Student: The target is a tetratricopeptide repeat-containing protein from Thermoflexus hugenholtzii.

Target sequence: MHQREGQNAYRELAQQNPEVFLPHLARSLNDLGMWLSELGRREEALQATREAVEIYRRLAPQRPQTFLPDLAMSLGAYGSVLLDLGRAREAREAFAEGLRILLPFLRAEPAAFREPASVMLQGYQRACEALGETPDAPLIGEISRNLVTPAIEPDVLPGSAP

Starting minibinder: MPRRRGNLSPEEYEEGREKSKDILEAFKEFVKNYEEKNPPVDPETKEEFDSTIRLLERILAAFEE

The two are predicted to dock like this:
Amino acid sequence: MHQREGQNAYRELAQQNPEVFLPHLARSLNDLGMWLSELGRREEALQATREAVEIYRRLAPQRPQTFLPDLAMSLGAYGSVLLDLGRAREAREAFAEGLRILLPFLRAEPAAFREPASVMLQGYQRACEALGETPDAPLIGEISRNLVTPAIEPDVLPGSAP
Amino acid sequence: MPRRRGNLSPEEYEEGREKSKDILEAFKEFVKNYEEKNPPVDPETKEEFDSTIRLLERILAAFEE
Repeated sequence: MHQREGQNAYRELAQQNPEVFLPHLARSLNDLGMWLSELGRREEALQATREAVEIYRRLAPQRPQTFLPDLAMSLGAYGSVLLDLGRAREAREAFAEGLRILLPFLRAEPAAFREPASVMLQGYQRACEALGETPDAPLIGEISRNLVTPAIEPDVLPGSAP
Repeated sequence: MPRRRGNLSPEEYEEGREKSKDILEAFKEFVKNYEEKNPPVDPETKEEFDSTIRLLERILAAFEE
């Protein structure tokens, strides 16, 4: 069973119970929303990313460690589309929520989450600028502290035993 | 003429089209199975299913345009 996944995988997932199918639907909607944004189909992108957020909100209480990162990133995508549509207040709120959810994961796995956190932070700042509002300085500080890539790997070499 | 927005590669565009088609078909089958397993489905849930199907159809149309 390999990666020839796109066409038949969804049919197989549709046969499964709702708790297995819905995560894949949400991921698909988020991916399609981003591609729709690249196509300039902003209203469709908005609807797709909004639906993905709503699904992840239902899933996150079930398995927070699994779905909170997905929820955070879908809020980032949703915020970006809102900003492109000129709905800056809603974008600000979506970015801020996404960043707050993402922060613990960014701290634990910086390499995995640094890029999405940076994109969302930039979006958050742009939304604040569009509104003439001052960004939440503690939030920016916490996120920014975790965006710096170490120049070298810290001493985490467990195998150097004598 | 290309638009100001960046262009999807032909491969990315085709992947989006196929993904849109596949997820629409899979969701319709999911709804059918859900309704068979969970009768009666309340009207608000049915409207949510219908709304999602319309969304997926609109998404597919965007990639077939």

Tutor: All structures and outcomes here are computed, so each ranking reflects a prediction of the interface and not a laboratory measurement.

Student: The first swap is A62E. In the binder's second helix, A62 rests against the target's R41. What happens?

Tutor: It ranks far lower than the starting design, and no reliable pose emerges. Glutamate might seem a natural partner for arginine, but the target's L36 and E44 are also nearby. A negative charge probably sits badly between a greasy side chain and another acid.

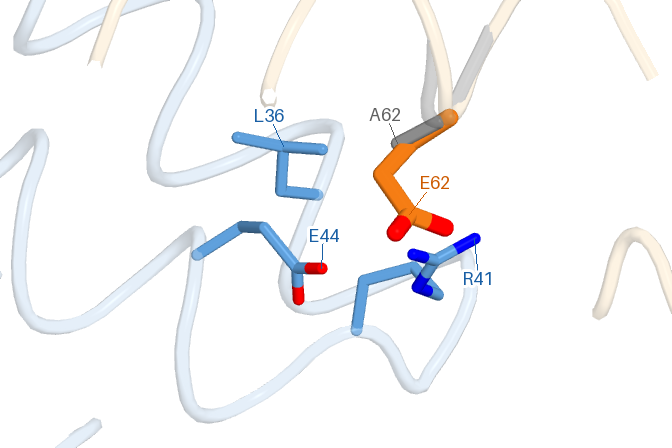
A62E laid onto the earlier pose near target L36, R41 and E44, with the old side chain gray, the new one orange and target residues blue. Each close-up shows one of several predicted models, with close polar atoms joined by dashes; only those that persist from model to model count as bonds in the text.

Student: What about L56K? That leucine, also in the second helix, only grazes the target's L29.

Tutor: Again the design ranks far lower, with no dependable placement on the target. So light a contact hardly explains that. Perhaps the leucine supports the binder's own fold, or lysine brings charge into a nonpolar space.

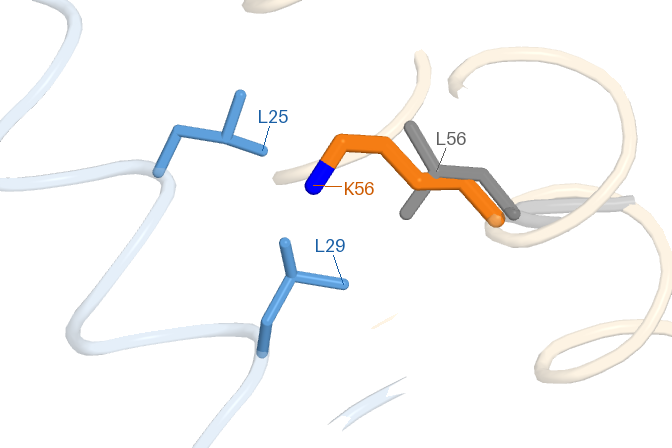
L56K laid onto the earlier pose, beside target L25 and L29.

Student: Along the same helix, R58 hydrogen-bonds to the target's Q47. How does R58N do?

Tutor: It ranks lower. Asparagine holds no lasting contact with the target, probably because it is too short to reach Q47. The binder's K19 gains a contact with target D31, but that evidently doesn't compensate.

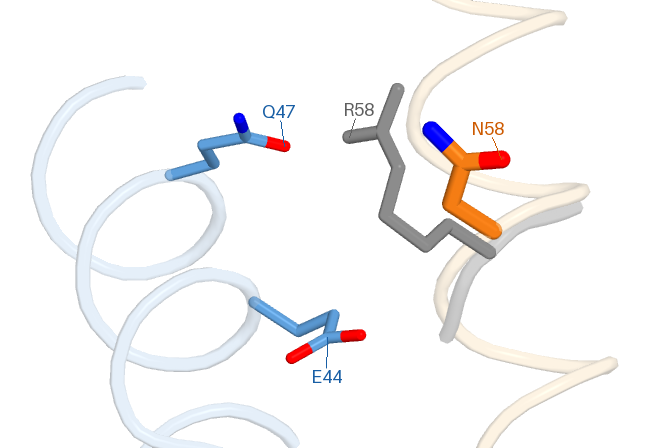
R58N with target E44 and Q47.

Student: In the binder's first helix, E29 lies against the target's A14. And E29V?

Tutor: This one ranks higher and becomes the parent sequence. Valine touches target R11, A14 and Q15, and its compact nonpolar side chain plausibly suits alanine and the carbon stems of those neighbors. Elsewhere, binder K19 gains a hydrogen bond to target Y10, and binder D22 meets target N8, with a backbone hydrogen bond. Binder F30 loses touch with A14. Some of the benefit may come from this wider adjustment.

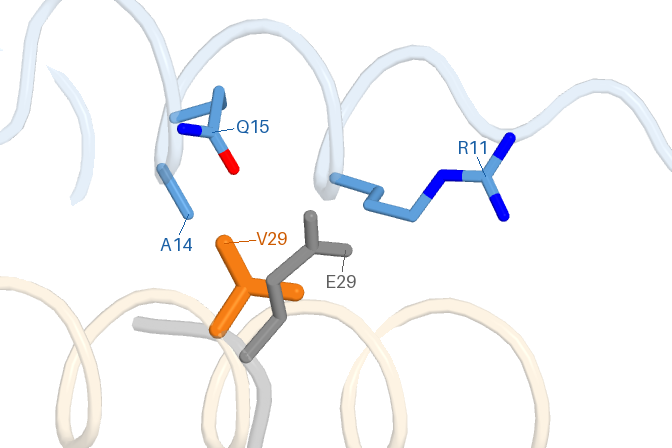
E29V with target R11, A14 and Q15.

Student: F63, at the end of the second helix, nestles among the target's L32, W35, L36 and L39. What does F63T do?

Tutor: The design ranks lower than the parent sequence. Threonine keeps only W35, and is probably too small and polar to cover the leucines. Binder Y13 picks up W35, but binder E15 and K19 lose it, and K19 also gives up its bond to target Y10.

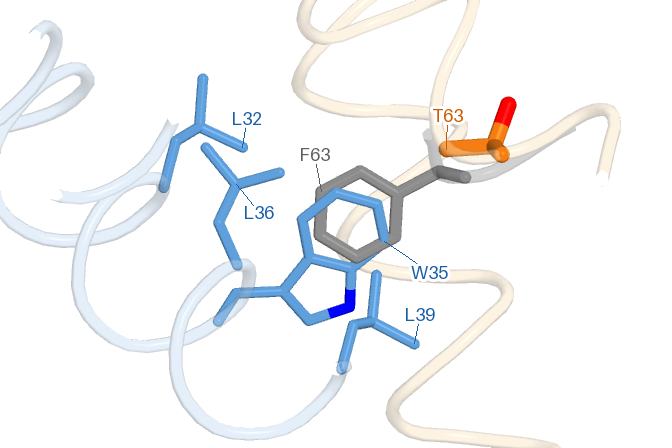
F63T with target L32, W35, L36 and L39.

Student: R3 sits in the binder's opening loop, with no persistent target contact. Does R3S matter?

Tutor: The ranking is essentially unchanged. Serine finds no steady partner either, so this position seems to lie outside the interface.

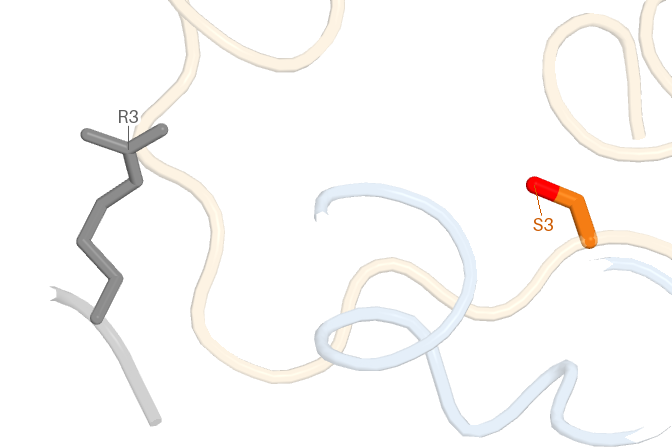
R3S with the old binder laid onto the new pose, and no target residue close enough to draw.

Student: In the first helix, E25 hydrogen-bonds to target N8 and leans on target R11, forming a salt bridge. What comes of E25D?

Tutor: It ranks about the same, so E25 stays. The shorter aspartate merely brushes N8 and loses the bridge. Those polar links apparently add little, perhaps because water competes for them.

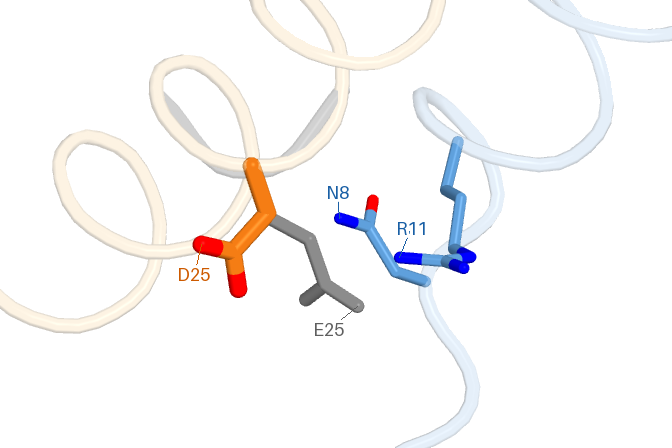
E25D with target N8 and R11.

Student: Next is A62I, at the alanine that touches the target's R41.

Tutor: It ranks higher, and the parent sequence now carries E29V/A62I. Isoleucine reaches target L36 and E44 as well as R41, while binder L55 slips away from target E51. The larger nonpolar group likely fills space beside L36 and the stems of the charged residues, without adding a charge as glutamate does.

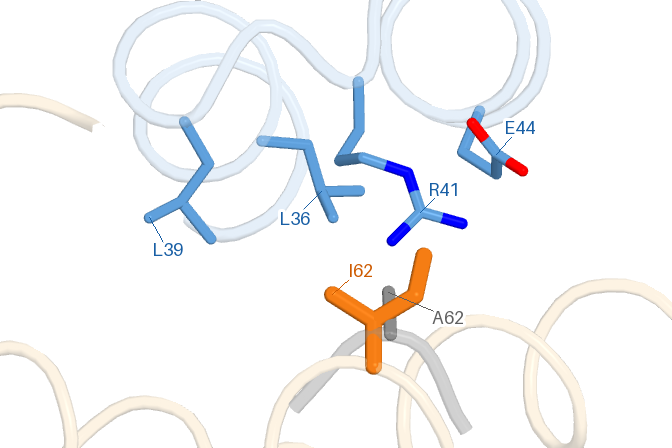
A62I with target L36, L39, R41 and E44.

Student: E12, in the first helix, just skims the target's W35. How does E12Q compare?

Tutor: It comes out level and isn't kept. Glutamine skims W35 in the same way, which suggests the charge here is unimportant.

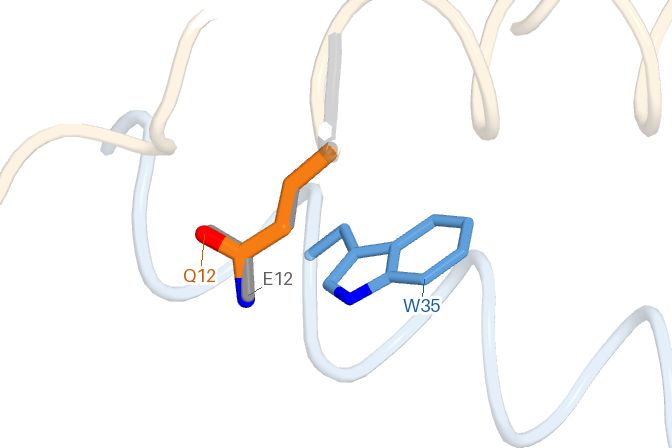
E12Q with target W35.

Student: What about F63I, replacing the ring that lies among target L32, W35, L36 and L39?

Tutor: That ranks far lower. Isoleucine retains only W35, which binder E15 and K19 both lose, though binder L55 gains target A48. Being hydrophobic is apparently not enough. Threonine and isoleucine both branch close to the backbone, and neither seems able to span the patch as phenylalanine does.

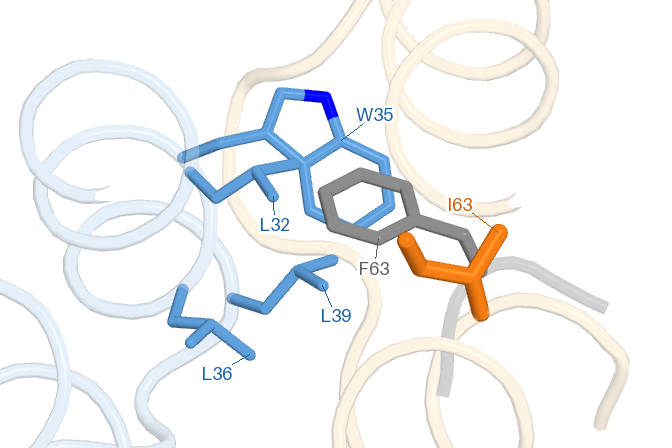
F63I with target L32, W35, L36 and L39.

Student: The binder's I62 touches target L36, R41 and E44. How does I62Q fare?

Tutor: It ranks far lower than the parent sequence. Glutamine keeps those neighbors and even adds a hydrogen bond to R41. Binder L55 regains target E51, while binder F63 loses target W35. The likely trouble is a polar group in a spot that prefers hydrocarbon, which fits the glutamate result too, and the new bond doesn't make up for it.

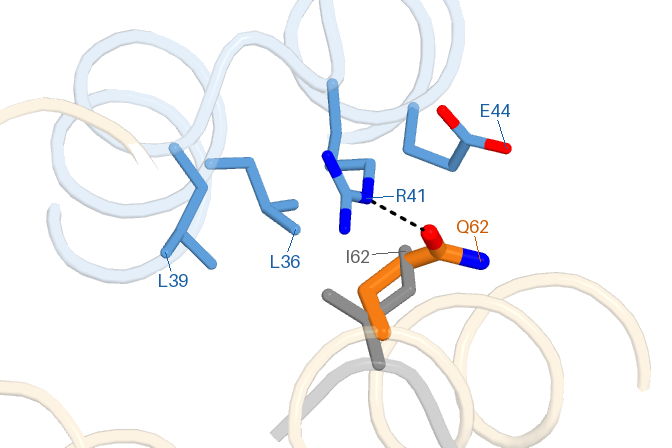
I62Q with target L36, L39, R41 and E44.

Student: In the first helix, N33 hydrogen-bonds to the target's backbone at A14 and Q15. What follows from N33W?

Tutor: There is no real change in rank, and N33 remains. Tryptophan gives up those bonds and lies against target P18 and E19 instead. The new surface contact may roughly repay the loss.

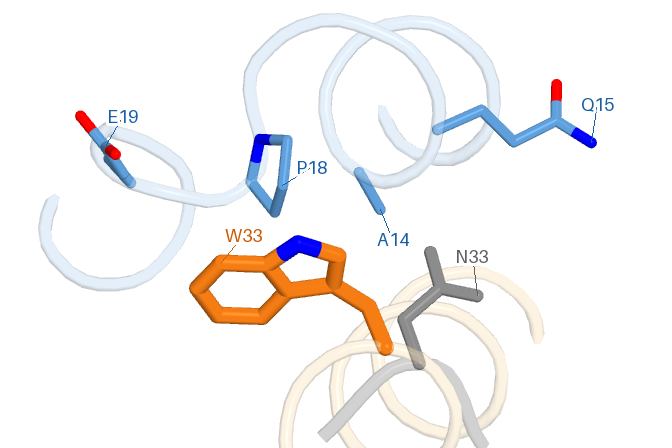
N33W with target A14, Q15, P18 and E19.

Student: The binder's loop residue L8 rests on target W35, E38 and L39. And L8M?

Tutor: The two rank alike, so leucine stays. Methionine keeps W35 and L39 but lets go of E38, suggesting that covering the nonpolar pair is what counts.

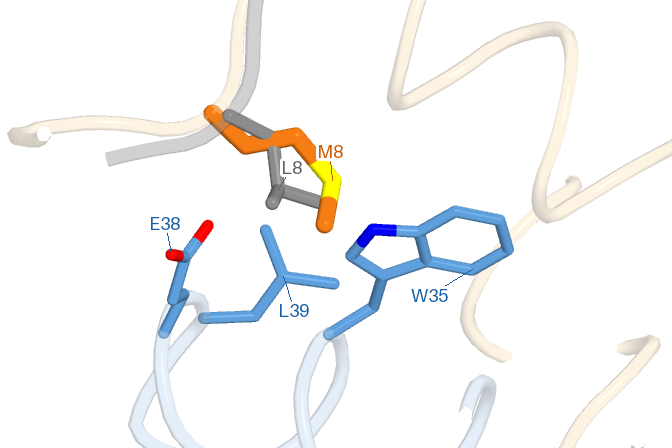
L8M with target W35, E38 and L39.

Student: In the second helix, L55 now touches the target's Q47. What does L55M bring?

Tutor: The ranking holds steady, and the swap is left behind. Methionine touches target L29 and E51 along with Q47. It probably fills the space about as well as leucine, so a longer reach earns nothing extra.

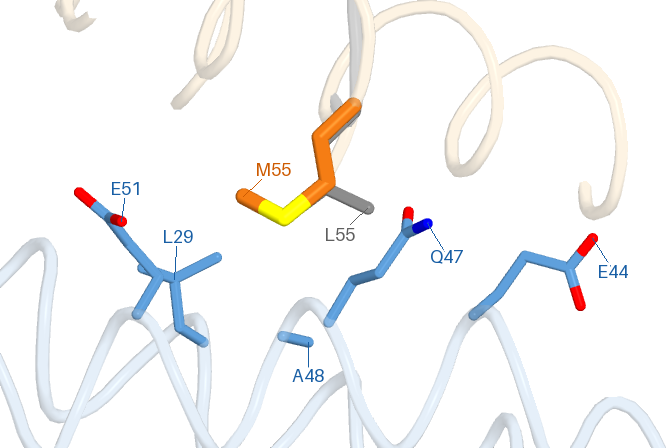
L55M with target L29, E44, Q47, A48 and E51.

Student: Then there is I62V, trimming the side chain that meets target L36, R41 and E44.

Tutor: It ranks on a par with the parent sequence, which keeps isoleucine. Valine preserves the same contacts, so a slightly smaller branched hydrocarbon seems sufficient.

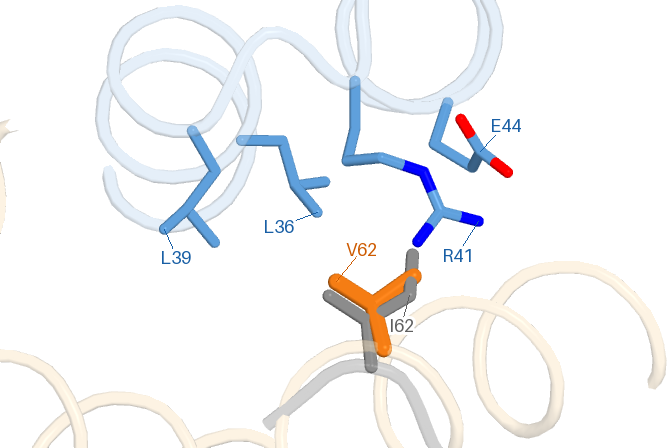
I62V with target L36, L39, R41 and E44.

Student: And L55A, at the leucine resting against the target's Q47?

Tutor: The design ranks far lower. Alanine still touches Q47, so the contacts don't account for the drop. Since methionine is tolerated, the position may need nonpolar bulk, either to fill the interface or to brace the binder's helices.

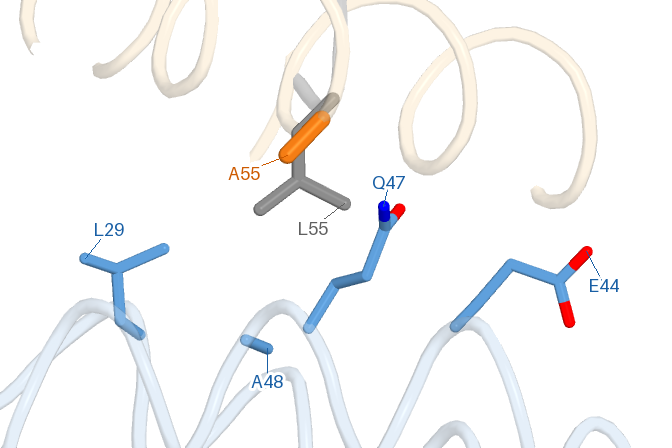
L55A with target L29, E44, Q47 and A48.

Student: D22, in the first helix, sits against target N8 and Y10, with a backbone hydrogen bond to N8. What about D22H?

Tutor: It ranks much the same and isn't carried forward. Histidine keeps both neighbors and the bond, so the acid appears dispensable.

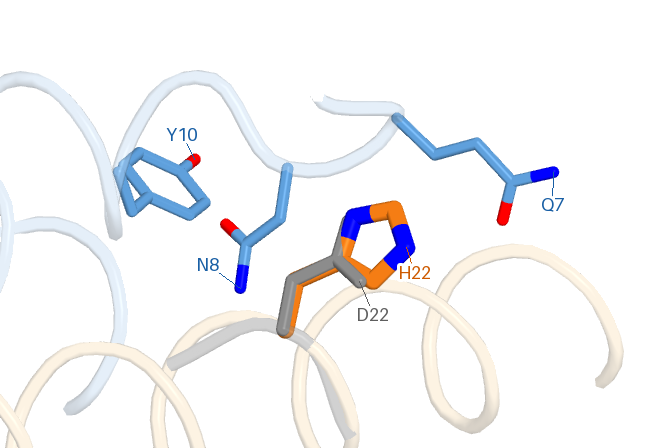
D22H with target Q7, N8 and Y10.

Student: Does D22R, reversing the charge beside target N8 and Y10, alter things?

Tutor: The rank hardly moves. Arginine preserves the same contacts and backbone bond. That interaction probably depends little on which side chain is present.

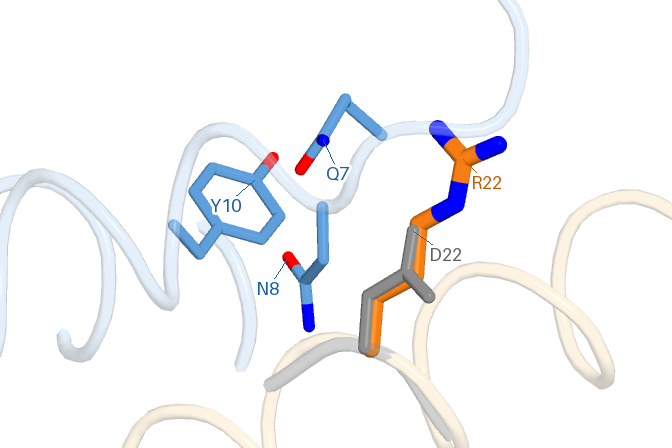
D22R with target Q7, N8 and Y10.

Student: Which design is best overall?

Tutor: The parent sequence with E29V/A62I, which ranks higher than the start and has a confidently predicted interface.

Final sequence: MPRRRGNLSPEEYEEGREKSKDILEAFKVFVKNYEEKNPPVDPETKEEFDSTIRLLERILAIFEE

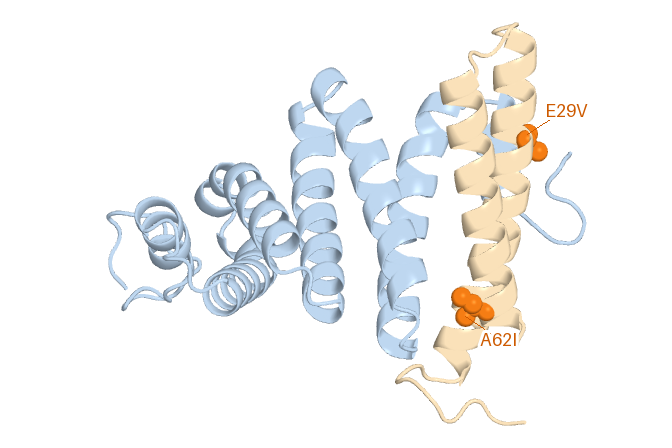
The final complex, with the target pale blue, the binder pale orange and the side chains that differ from the start as orange spheres.

Student: What does this target want from a binder?

Tutor: The predictions favor well-fitted nonpolar side chains. On the binder's second helix, that means phenylalanine at 63 over target L32, W35, L36 and L39, and isoleucine or valine at 62 beside target L36, R41 and E44. They also favor leucine or methionine at 55, leucine at 56, and the long arginine at 58 that reaches target Q47.

On the first helix, valine at 29 is preferred to glutamate against target R11, A14 and Q15. Binder I23, A26, F27 and F30 gather around target F21, and binder I59 meets target L32 and L36, though no swap tests their importance. Binder positions 3, 8, 12, 22, 25 and 33 tolerate the replacements tried.

The predictions argue against glutamate or glutamine at 62, lysine at 56, and smaller side chains at 55, 58 or 63. An extra hydrogen bond shouldn't be expected to make up for a poorer nonpolar fit.